# Mutations at the interface between a nanobody and a Bosea DUF6894 protein

The target was a DUF6894 domain-containing protein from Bosea, and the sequence used may represent one domain of it.

Target sequence: MPRYRFITNNGGDHAVEIECQDDKVAREEARKAFAEAAHDALVDADDFEMTMTVEAKGKVIYRARFSFDGGDVN

The site spanned both strand and helix. The target's strands supplied nonpolar side chains, including Phe6, Val16, Phe48, Met50 and Met52, alongside polar Thr8, Asp13 and His14. Its helical part presented small Ala33, Ala37 and Ala41 beside acidic Glu36, Asp40 and Asp44, and a loop added Asn10 and Gly12.

The binder was a 126-residue nanobody with this starting sequence: QVQLVESGGGLVQPGGSLRLSCAASGSRARFMDSGWYRQAPGKQRELVAHIIWTKLASYADSVKGRFTISRDNAKNTVYLQMNSLKPEDTAVYYCNEYRGSSSSGTVTENNGYNSWGQGTQVTVSS

Backbone model:
């Protein structure tokens, strides 16, 4: 199965290499992981930014960016 | 300072299962990557499984389909579920955590404490 590099950046780089059946599956896995990470970030932080990229043989095939700015108003 | 404690090791028969835990004390596991490693006598410590804080994970070829790494961010705990155990899985298992890691599981930015835990022994024998 082809290998894909998943890179998340939130101020530091976090990468894994995962075998996926094809580009479509790799993008689906990235979308799911990114959505879960955004949910966790919203629970734990008032301000947050992150990106995720997926590479196939050095070529970017998926990119997402998430940011939010929240907080209690007193 | 973060301290990591491995647990869940033991003696099992071939084909058996174990679940290892890596508990992080000190409340600094947020946005960290983690890895499970093992070292058999006379061999180098090798990466078994690697999970980034977004819960994407990768595995050494020797354990794919048998081992599953997971994490519970609320408990600051990382797990290794080991199924279909073989005698060649016998080793001391260690966890670690880092601020950044490459796709091969190489630490690119440690958490400033670089604290290997004590390890937990897994023995697979008849």
């Amino acid at each position: 199965m082809p290998r894909y590099r998943f890179i998340t950046n939130n101020g530091g780089d976090h990468a894994v290499e995962i075998e996926c059946q094809d580009d479509k599956v790799a993008r689906e896995e990235a979308r799911k992981a990114f959505a879960e990470a955004a949910h966790d970030a919203l629970v734990d932080a008032d301000d947050f930014e992150m990106t995720m990229t997926v590479e196939a043989k050095g070529k970017v095939i998926y990119r997402a960016r998430f940011s939010f700015d929240g907080g209690d108003v007193n | 300072q973060v301290q990591l404690v491995e647990s869940g090791g033991g003696l099992v028969q071939p084909g058996g299962s174990l679940r290892l835990s890596c508990a992080a004390s000190g409340s600094r596991a947020r946005f960290m990557d983690s890895g499970w490693y093992r070292q058999a006598p006379g061999k180098q410590r090798e990466l078994v499984a690697h999970i980034i804080w977004t819960k994407l994970a990768s595995y050494a070829d020797s354990v794919k389909g048998r081992f599953t790494i997971s994490r519970d961010n609320a408990k600051n705990t990382v797990y290794l579920q080991m199924n279909s155990l073989k005698p060649e899985d016998t080793a001391v298992y260690y966890c670690n955590e880092y601020r950044g890691s490459s796709s091969s599981g190489t630490v690119t930015e440690n958490n400033g404490y670089n604290s290997w835990g004590q390890g937990t022994q897994v023995t697979v024998s008849s």

Residues are numbered sequentially along each chain, with no antibody scheme, and belong to the binder unless assigned to the target. Every structure and binding effect described here was predicted by computation rather than measured. Each mutant was built on and compared with the reference, the best design up to that point.

## CDR2 and its neighbors across the strands and helix

The starting design, edited by I52L, T54V and G100D, was predicted to bind the target more strongly. In CDR2, Leu52 kept the contact with target Val16 and exchanged target His14 for Phe6. Thr54 had touched target Thr8 and Ala37, whereas Val54, with a methyl in place of the hydroxyl, also reached target Ala33 and Met52, plausibly a better match for this largely nonpolar patch. The pose shifted, and Asp100 in CDR3 formed a backbone hydrogen bond to target Asn10. The individual contributions were not separated, and all three mutations passed into the new reference.

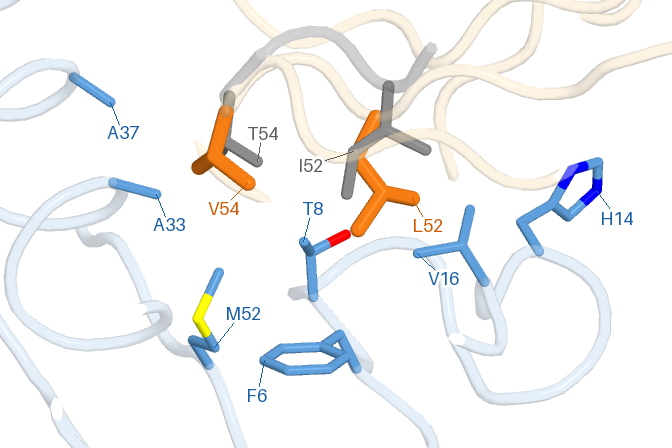
T54V and I52L near target Phe6, Val16, Ala33 and Met52, with old side chains in gray, new ones in orange and target residues in blue. Here and below, any dashes link polar atoms that lie close in one sampled model; the text counts only contacts that most of the models share.

F31L, S102G and S104G rendered the binder far less potent in the prediction and were discarded. Phe31 in CDR1 had rested against target Ala41, Phe48 and Met50, while the two CDR3 serines had made little or no contact. No reliable pose emerged, so lost aromatic packing could not be distinguished from added loop flexibility as a cause.

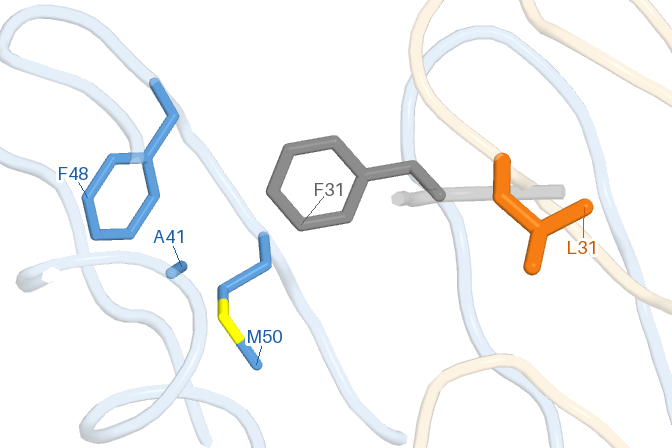
F31L with target Ala41, Phe48 and Met50.

When V54I, S104Y and G105V were made, predicted binding went down, and the reference stood. Ile54 retained target Thr8, Ala37 and Met52 but lost target Ala33, suggesting that the longer side chain fitted less well. Tyr104 and Val105 added bulk to the edge of the interface without finding lasting partners.

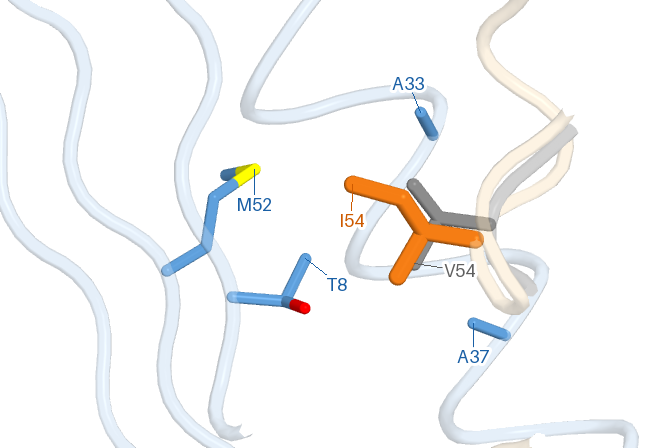
V54I among target Thr8, Ala33, Ala37 and Met52.

Computed binding after W53Q, Y98L and S104Q deteriorated sharply. Trp53 had hydrogen-bonded to target Thr8 and lain against target Ala37 and Met50, while Tyr98 in CDR3 had touched target Asn10 and His14. The mutant could not be placed with confidence, possibly because both aromatic surfaces were removed at once.

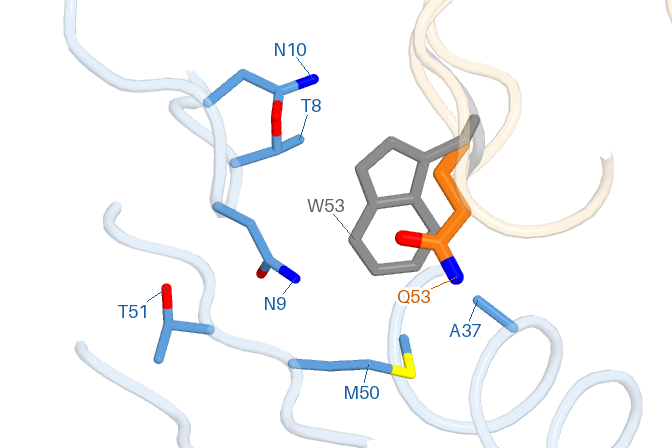
W53Q with target Thr8, Asn10, Ala37 and Met50.

Edited by F31L alone, the binder was expected to bind much less strongly. Leu31 kept the backbone hydrogen bond to target Asn10 but lost the ring's contacts with target Ala41, Phe48 and Met50. The pose moved, and Asp33 switched its hydrogen bond from target Asn10 to His14. In this background, the smaller side chain apparently could not fill the space left by phenylalanine.

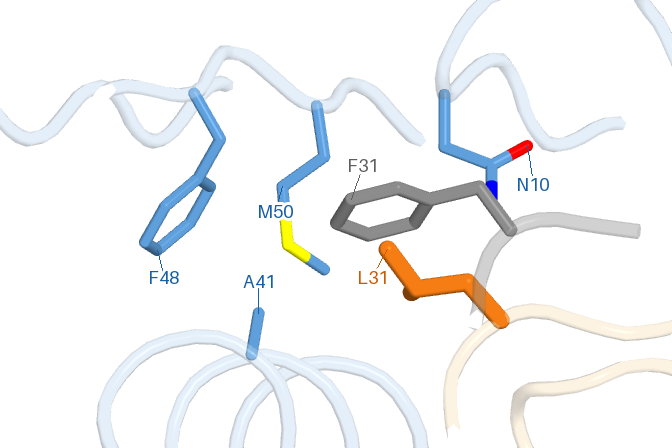
F31L beside target Asn10, Ala41, Phe48 and Met50.

V54L, S58I and D100Y were predicted to leave the binder far less potent than the reference. Val54 had fitted against the target's helix, Ser58 in CDR2 had touched target Val16, and Asp100 had engaged target Asn10. All three replacements were larger, so crowding was plausible, but there was no dependable pose in which to check it.

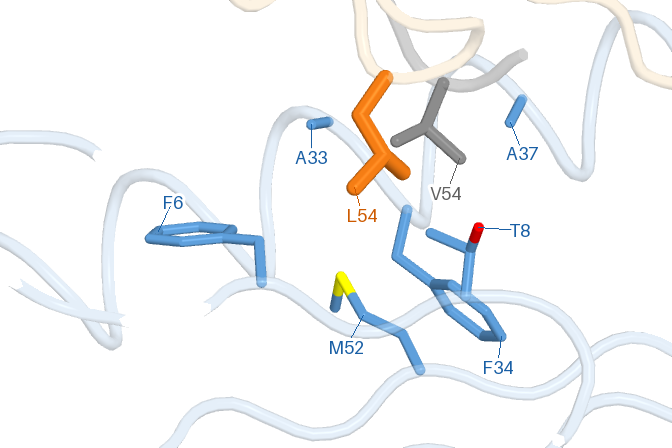
V54L with target Phe6, Thr8, Ala33, Ala37 and Met52.

With F31W, D33L and S104D, modelled binding fell steeply, and no convincing complex formed. Tryptophan may have been too large for the space beside target Ala41, Phe48 and Met50. Nearby in CDR1, the Leu33 side chain could not reproduce the hydrogen bond from Asp33 to target Asn10. Ser104 had only grazed target Asn9.

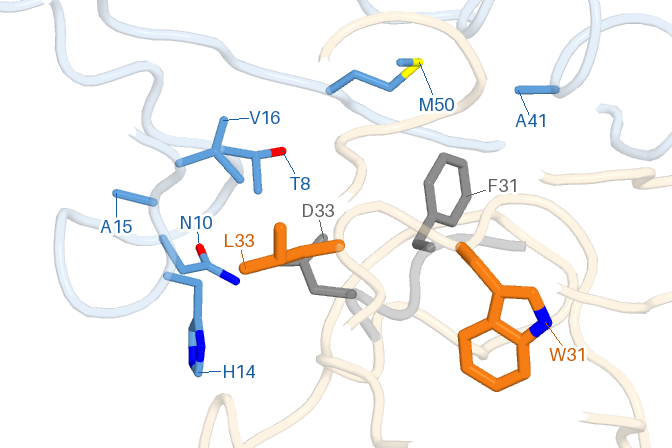
F31W and D33L with target Asn10, His14, Ala41 and Met50.

Predicted binding after L52I, S104G and V107I weakened. The β-branched Ile52 kept target Val16 but contacted target Thr8 instead of Phe6. In the shifted pose, Trp53 gained packing yet lost its hydrogen bond to target Thr8, and Val54 left target Ala33. Ile107 in CDR3 reached target Asn9, but the new contacts apparently did not make up for the losses.

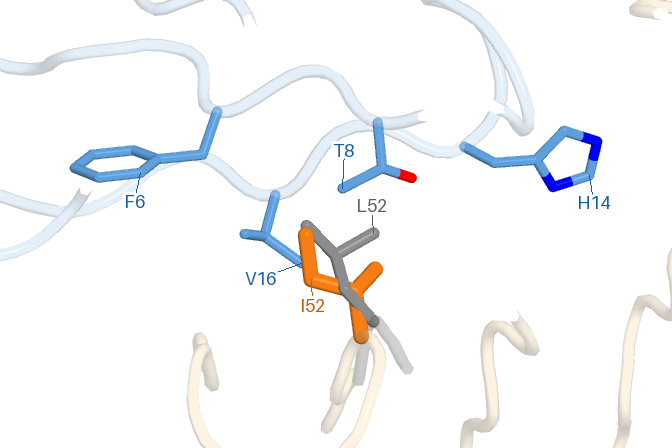
L52I near target Phe6, Thr8, His14 and Val16.

The binder carrying W53H, D100E and S104L was computed to bind much less strongly, and its pose was unresolved. Histidine can still form hydrogen bonds, but it offers far less surface than Trp53 had laid against target Thr8, Ala37 and Met50. That was a plausible cause, although the changes near target Asn10 and Asn9 could also have contributed. The reference still carried only I52L, T54V and G100D.

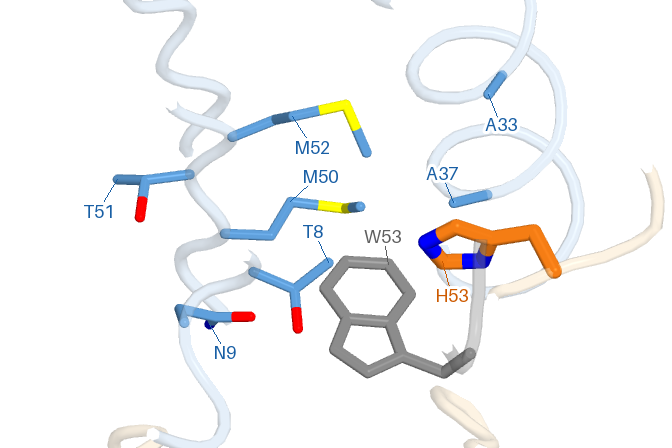
W53H with target Thr8, Ala37, Met50 and Met52.

## CDR1 and CDR3 around target Asn10 and His14

S58L, Y98M and D100A lowered the binder's predicted potency. Leu58 touched target Val16 as serine had, but Met98 lost the tyrosine's contacts with target Asn10 and His14. Ala100 lay against target His14 instead of bonding to Asn10. The pose shift also broke the salt bridge from Arg30 in CDR1 to target Asp44, so the cost may have been spread across the interface.

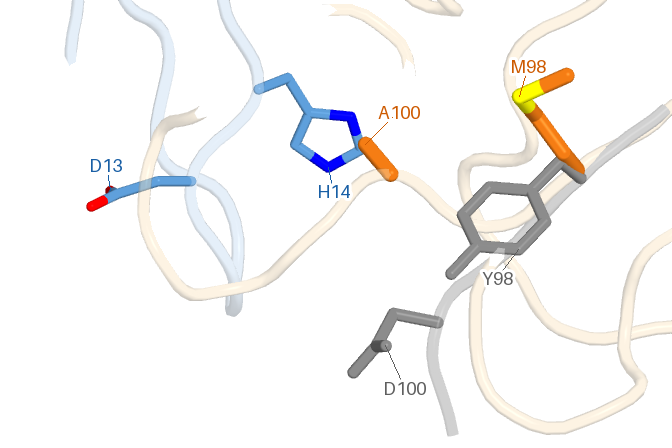
D100A and Y98M near target Asp13 and His14, with the old binder laid onto the new pose.

When R30T, D33N and S104R were introduced, computed binding dropped a long way. Thr30 kept target Ala41 but lost the arginine's salt bridge to target Asp44 and its hydrogen bond to the backbone of target Asp40. Asn33 no longer bonded to target Asn10. Arg104 gained salt bridges to target Glu49 and Asp69, though it also approached the like charge of target Arg65. These new ion pairs seemed insufficient to replace the CDR1 interactions.

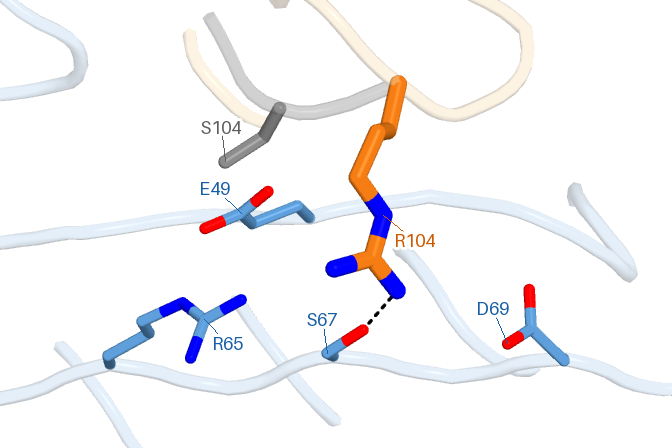
S104R near target Glu49, Arg65, Ser67 and Asp69, with the old binder laid onto the new pose.

Modelled binding after D33L, W53M and Y98N deteriorated. Leu33 gave up the hydrogen bond to target Asn10 and only brushed the neighboring strand. Met53 packed against target Thr8, Ala37 and Met52 without the tryptophan's hydrogen bond, and Asn98 traded aromatic packing for a backbone hydrogen bond to target His14. As the pose changed, CDR1 lost interactions with target Asp44 and Phe48, which probably added to the decline.

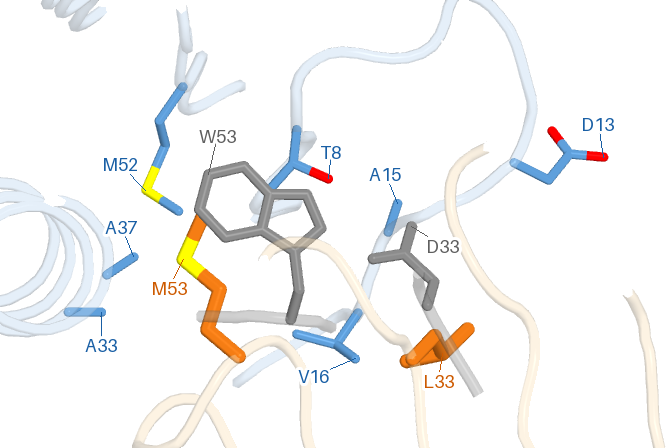
W53M and D33L with target Thr8, Asp13, Val16, Ala37 and Met52.

Edited by R99N in CDR3, the binder was predicted to bind about as strongly as the reference, which was retained. Arg99 had grazed target Asn10, and Asn99 grazed target His14. The pose nevertheless shifted: Phe31 and Asp33 lost hydrogen bonds to target Asn10, while Asp33 and Leu52 gained contact with target His14. The two arrangements appeared to be of similar value.

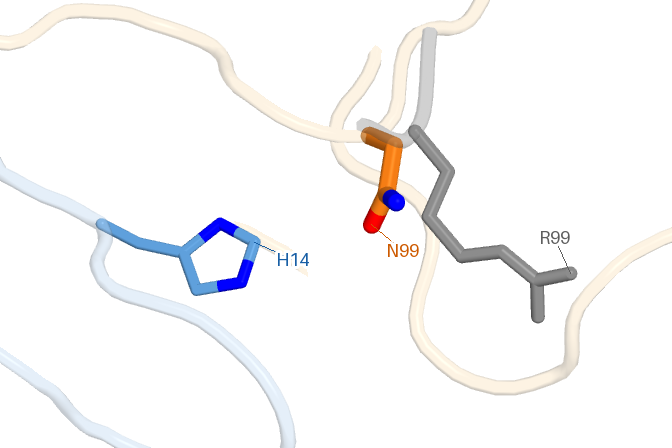
R99N beside target His14, with the old binder laid onto the new pose.

F31L, S58L and S102G rendered the binder more potent in the prediction, and this mutant became the reference. Ser102 had lacked a steady partner, whereas Gly102 formed backbone-to-backbone hydrogen bonds with target Asp13 and Ala15, perhaps because glycine let CDR3 align with that strand. In the shifted pose, Leu31 kept target Asn10 and Phe48, Leu58 placed a nonpolar side chain on target Val16, Asp33 bonded to target His14, and Arg28 paired with target Asp44. F31L had been unfavorable alone, and both of its companions had appeared in unfavorable mutants, so the gain seemed to depend on the combination.

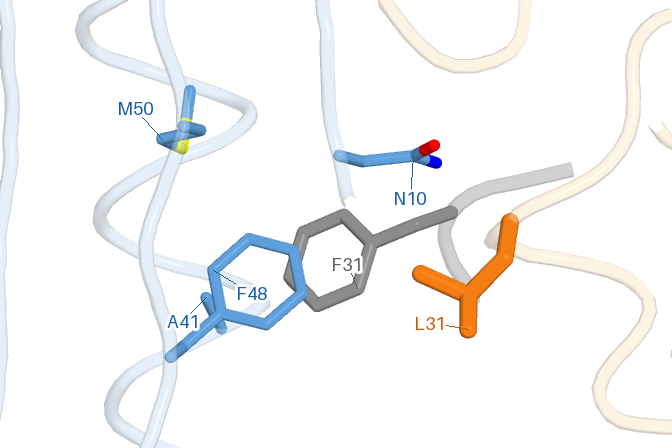
F31L near target Asn10, Ala41, Phe48 and Met50.

When D100G was made in this reference, predicted binding stayed about level, and the mutation was not kept. Asp100 had contacted target Gly12 while lying close to the like charge of target Asp13. Gly100 made only glancing contact, and Gly102 lost its bond to target Ala15. Relief of repulsion may have offset those losses.

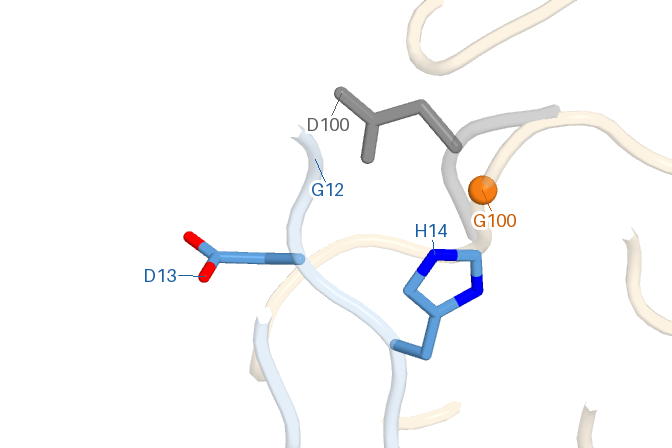
D100G beside target Gly12, Asp13 and His14.

Computed binding after the reversions L58S, D100G and G102S worsened greatly. Ser58 still touched target Val16, but Ser102 lost the backbone pairing with target Asp13 and Ala15. The pose moved, separating Leu31 from target Phe48 and Asp33 from target His14. Because D100G alone had been neutral, the result pointed to Leu58, Gly102 or both as supports for the reference's arrangement.

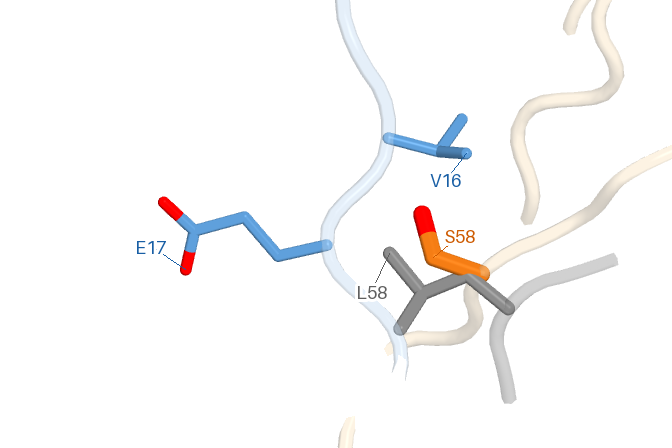
L58S beside target Val16 and Glu17.

## CDR1 and CDR2 along the target's helix

The binder edited by M32L was predicted to bind more strongly and became the reference. Neither methionine nor leucine at this CDR1 position made steady contact with the target. Elsewhere, Gly102 gained a backbone hydrogen bond with target His14 and Asp100 no longer sat near the charge of target Asp13, although Arg28 lost its salt bridge. The effect was presumably indirect, perhaps through packing within the nanobody.

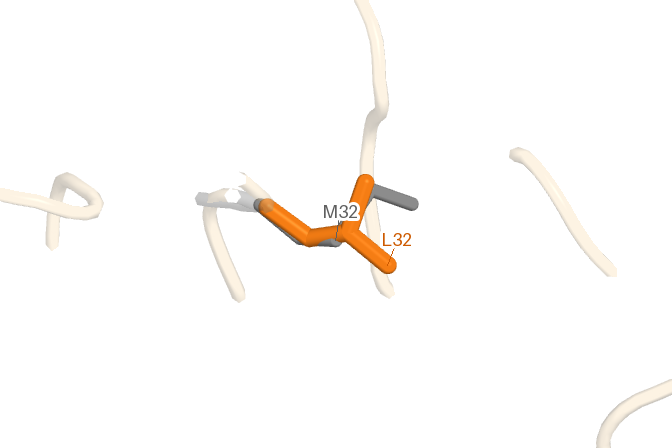
M32L, with no target residue close enough to be drawn.

R30H, L56I and R99I were expected to make the binder much less potent and were dropped. His30 still touched target Asp44, but without the arginine's salt bridge. Ile56 in CDR2 kept target Phe6 and Ala33 and added target Ile18, while Ile99 lost a marginal contact with target His14. Trp53 also parted from target Phe48. The missing charge at position 30 was a likely contributor, though it was not tested separately.

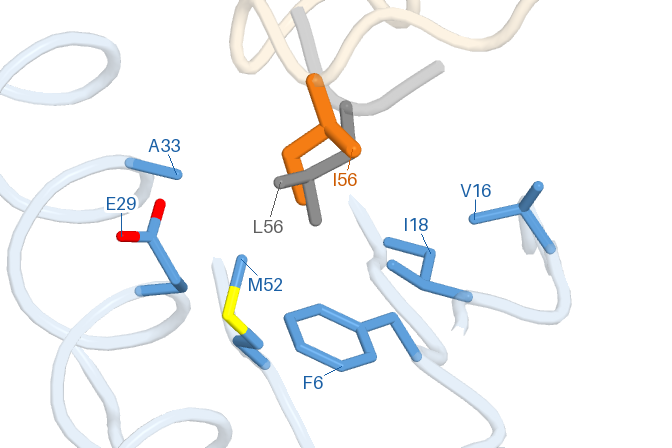
L56I among target Phe6, Ile18, Ala33 and Met52.

With V54D alone, predicted binding went down sharply, and no trustworthy pose was found. Val54 had nestled among target Thr8, Ala33, Ala37 and Met52. A carboxylate there would probably have to shed water without finding a positive partner, consistent with a preference for a compact nonpolar side chain.

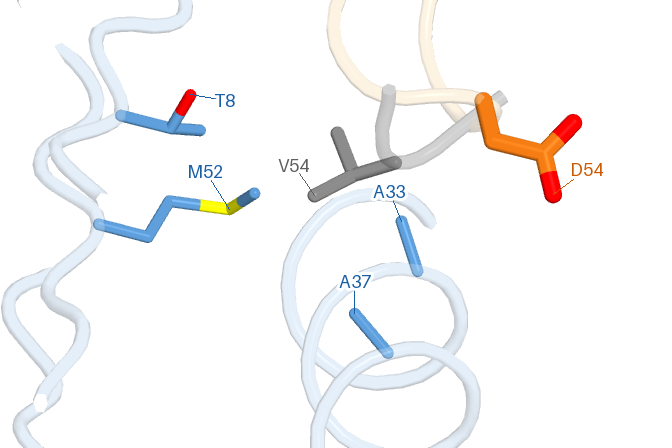
V54D near target Thr8, Ala33, Ala37 and Met52, with the mutant laid onto the earlier design's pose.

## The interface as a whole

The best design carried F31L, M32L, I52L, T54V, S58L, G100D and S102G. It was predicted to bind far better than the starting nanobody, and its interface was modelled with confidence.

Final sequence: QVQLVESGGGLVQPGGSLRLSCAASGSRARLLDSGWYRQAPGKQRELVAHILWVKLALYADSVKGRFTISRDNAKNTVYLQMNSLKPEDTAVYYCNEYRDSGSSGTVTENNGYNSWGQGTQVTVSS

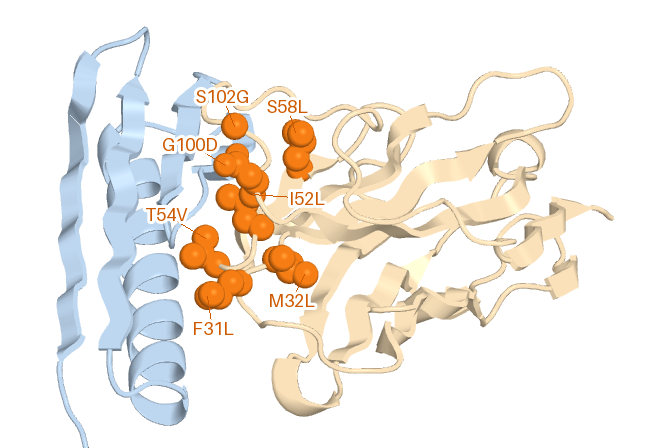
The final complex, with the target in pale blue, the binder in pale orange and side chains that differ from the start as orange spheres.

The predictions favored a largely nonpolar CDR2 spanning the target's strands and helix. Trp53 supplied a broad ring against target Ala37, Phe48 and Met50 and a hydrogen bond to target Thr8, while compact Val54 fitted beside target Ala33 and Met52. Leucines at 52, 56 and 58 covered the region around target Phe6 and Val16. Aspartate at 54 was strongly disfavored. Larger residues at 54 and replacements of Trp53 also fared poorly, though always alongside other mutations.

Around this core, the favored design paired positive Arg30 and Lys55 with target Asp44 and Glu36, and used Asp33 to hydrogen-bond to target His14. CDR3 relied mainly on its backbone, with Gly102 running along target Asp13 to Ala15, while positions 99 and 100 each tolerated a substitution. Leucine was preferred over methionine at 32, despite making no steady contact. Position 31 appeared to need a nonpolar side chain that reached target Phe48, and the predictions argued against leucine there unless Leu58 and Gly102 accompanied it.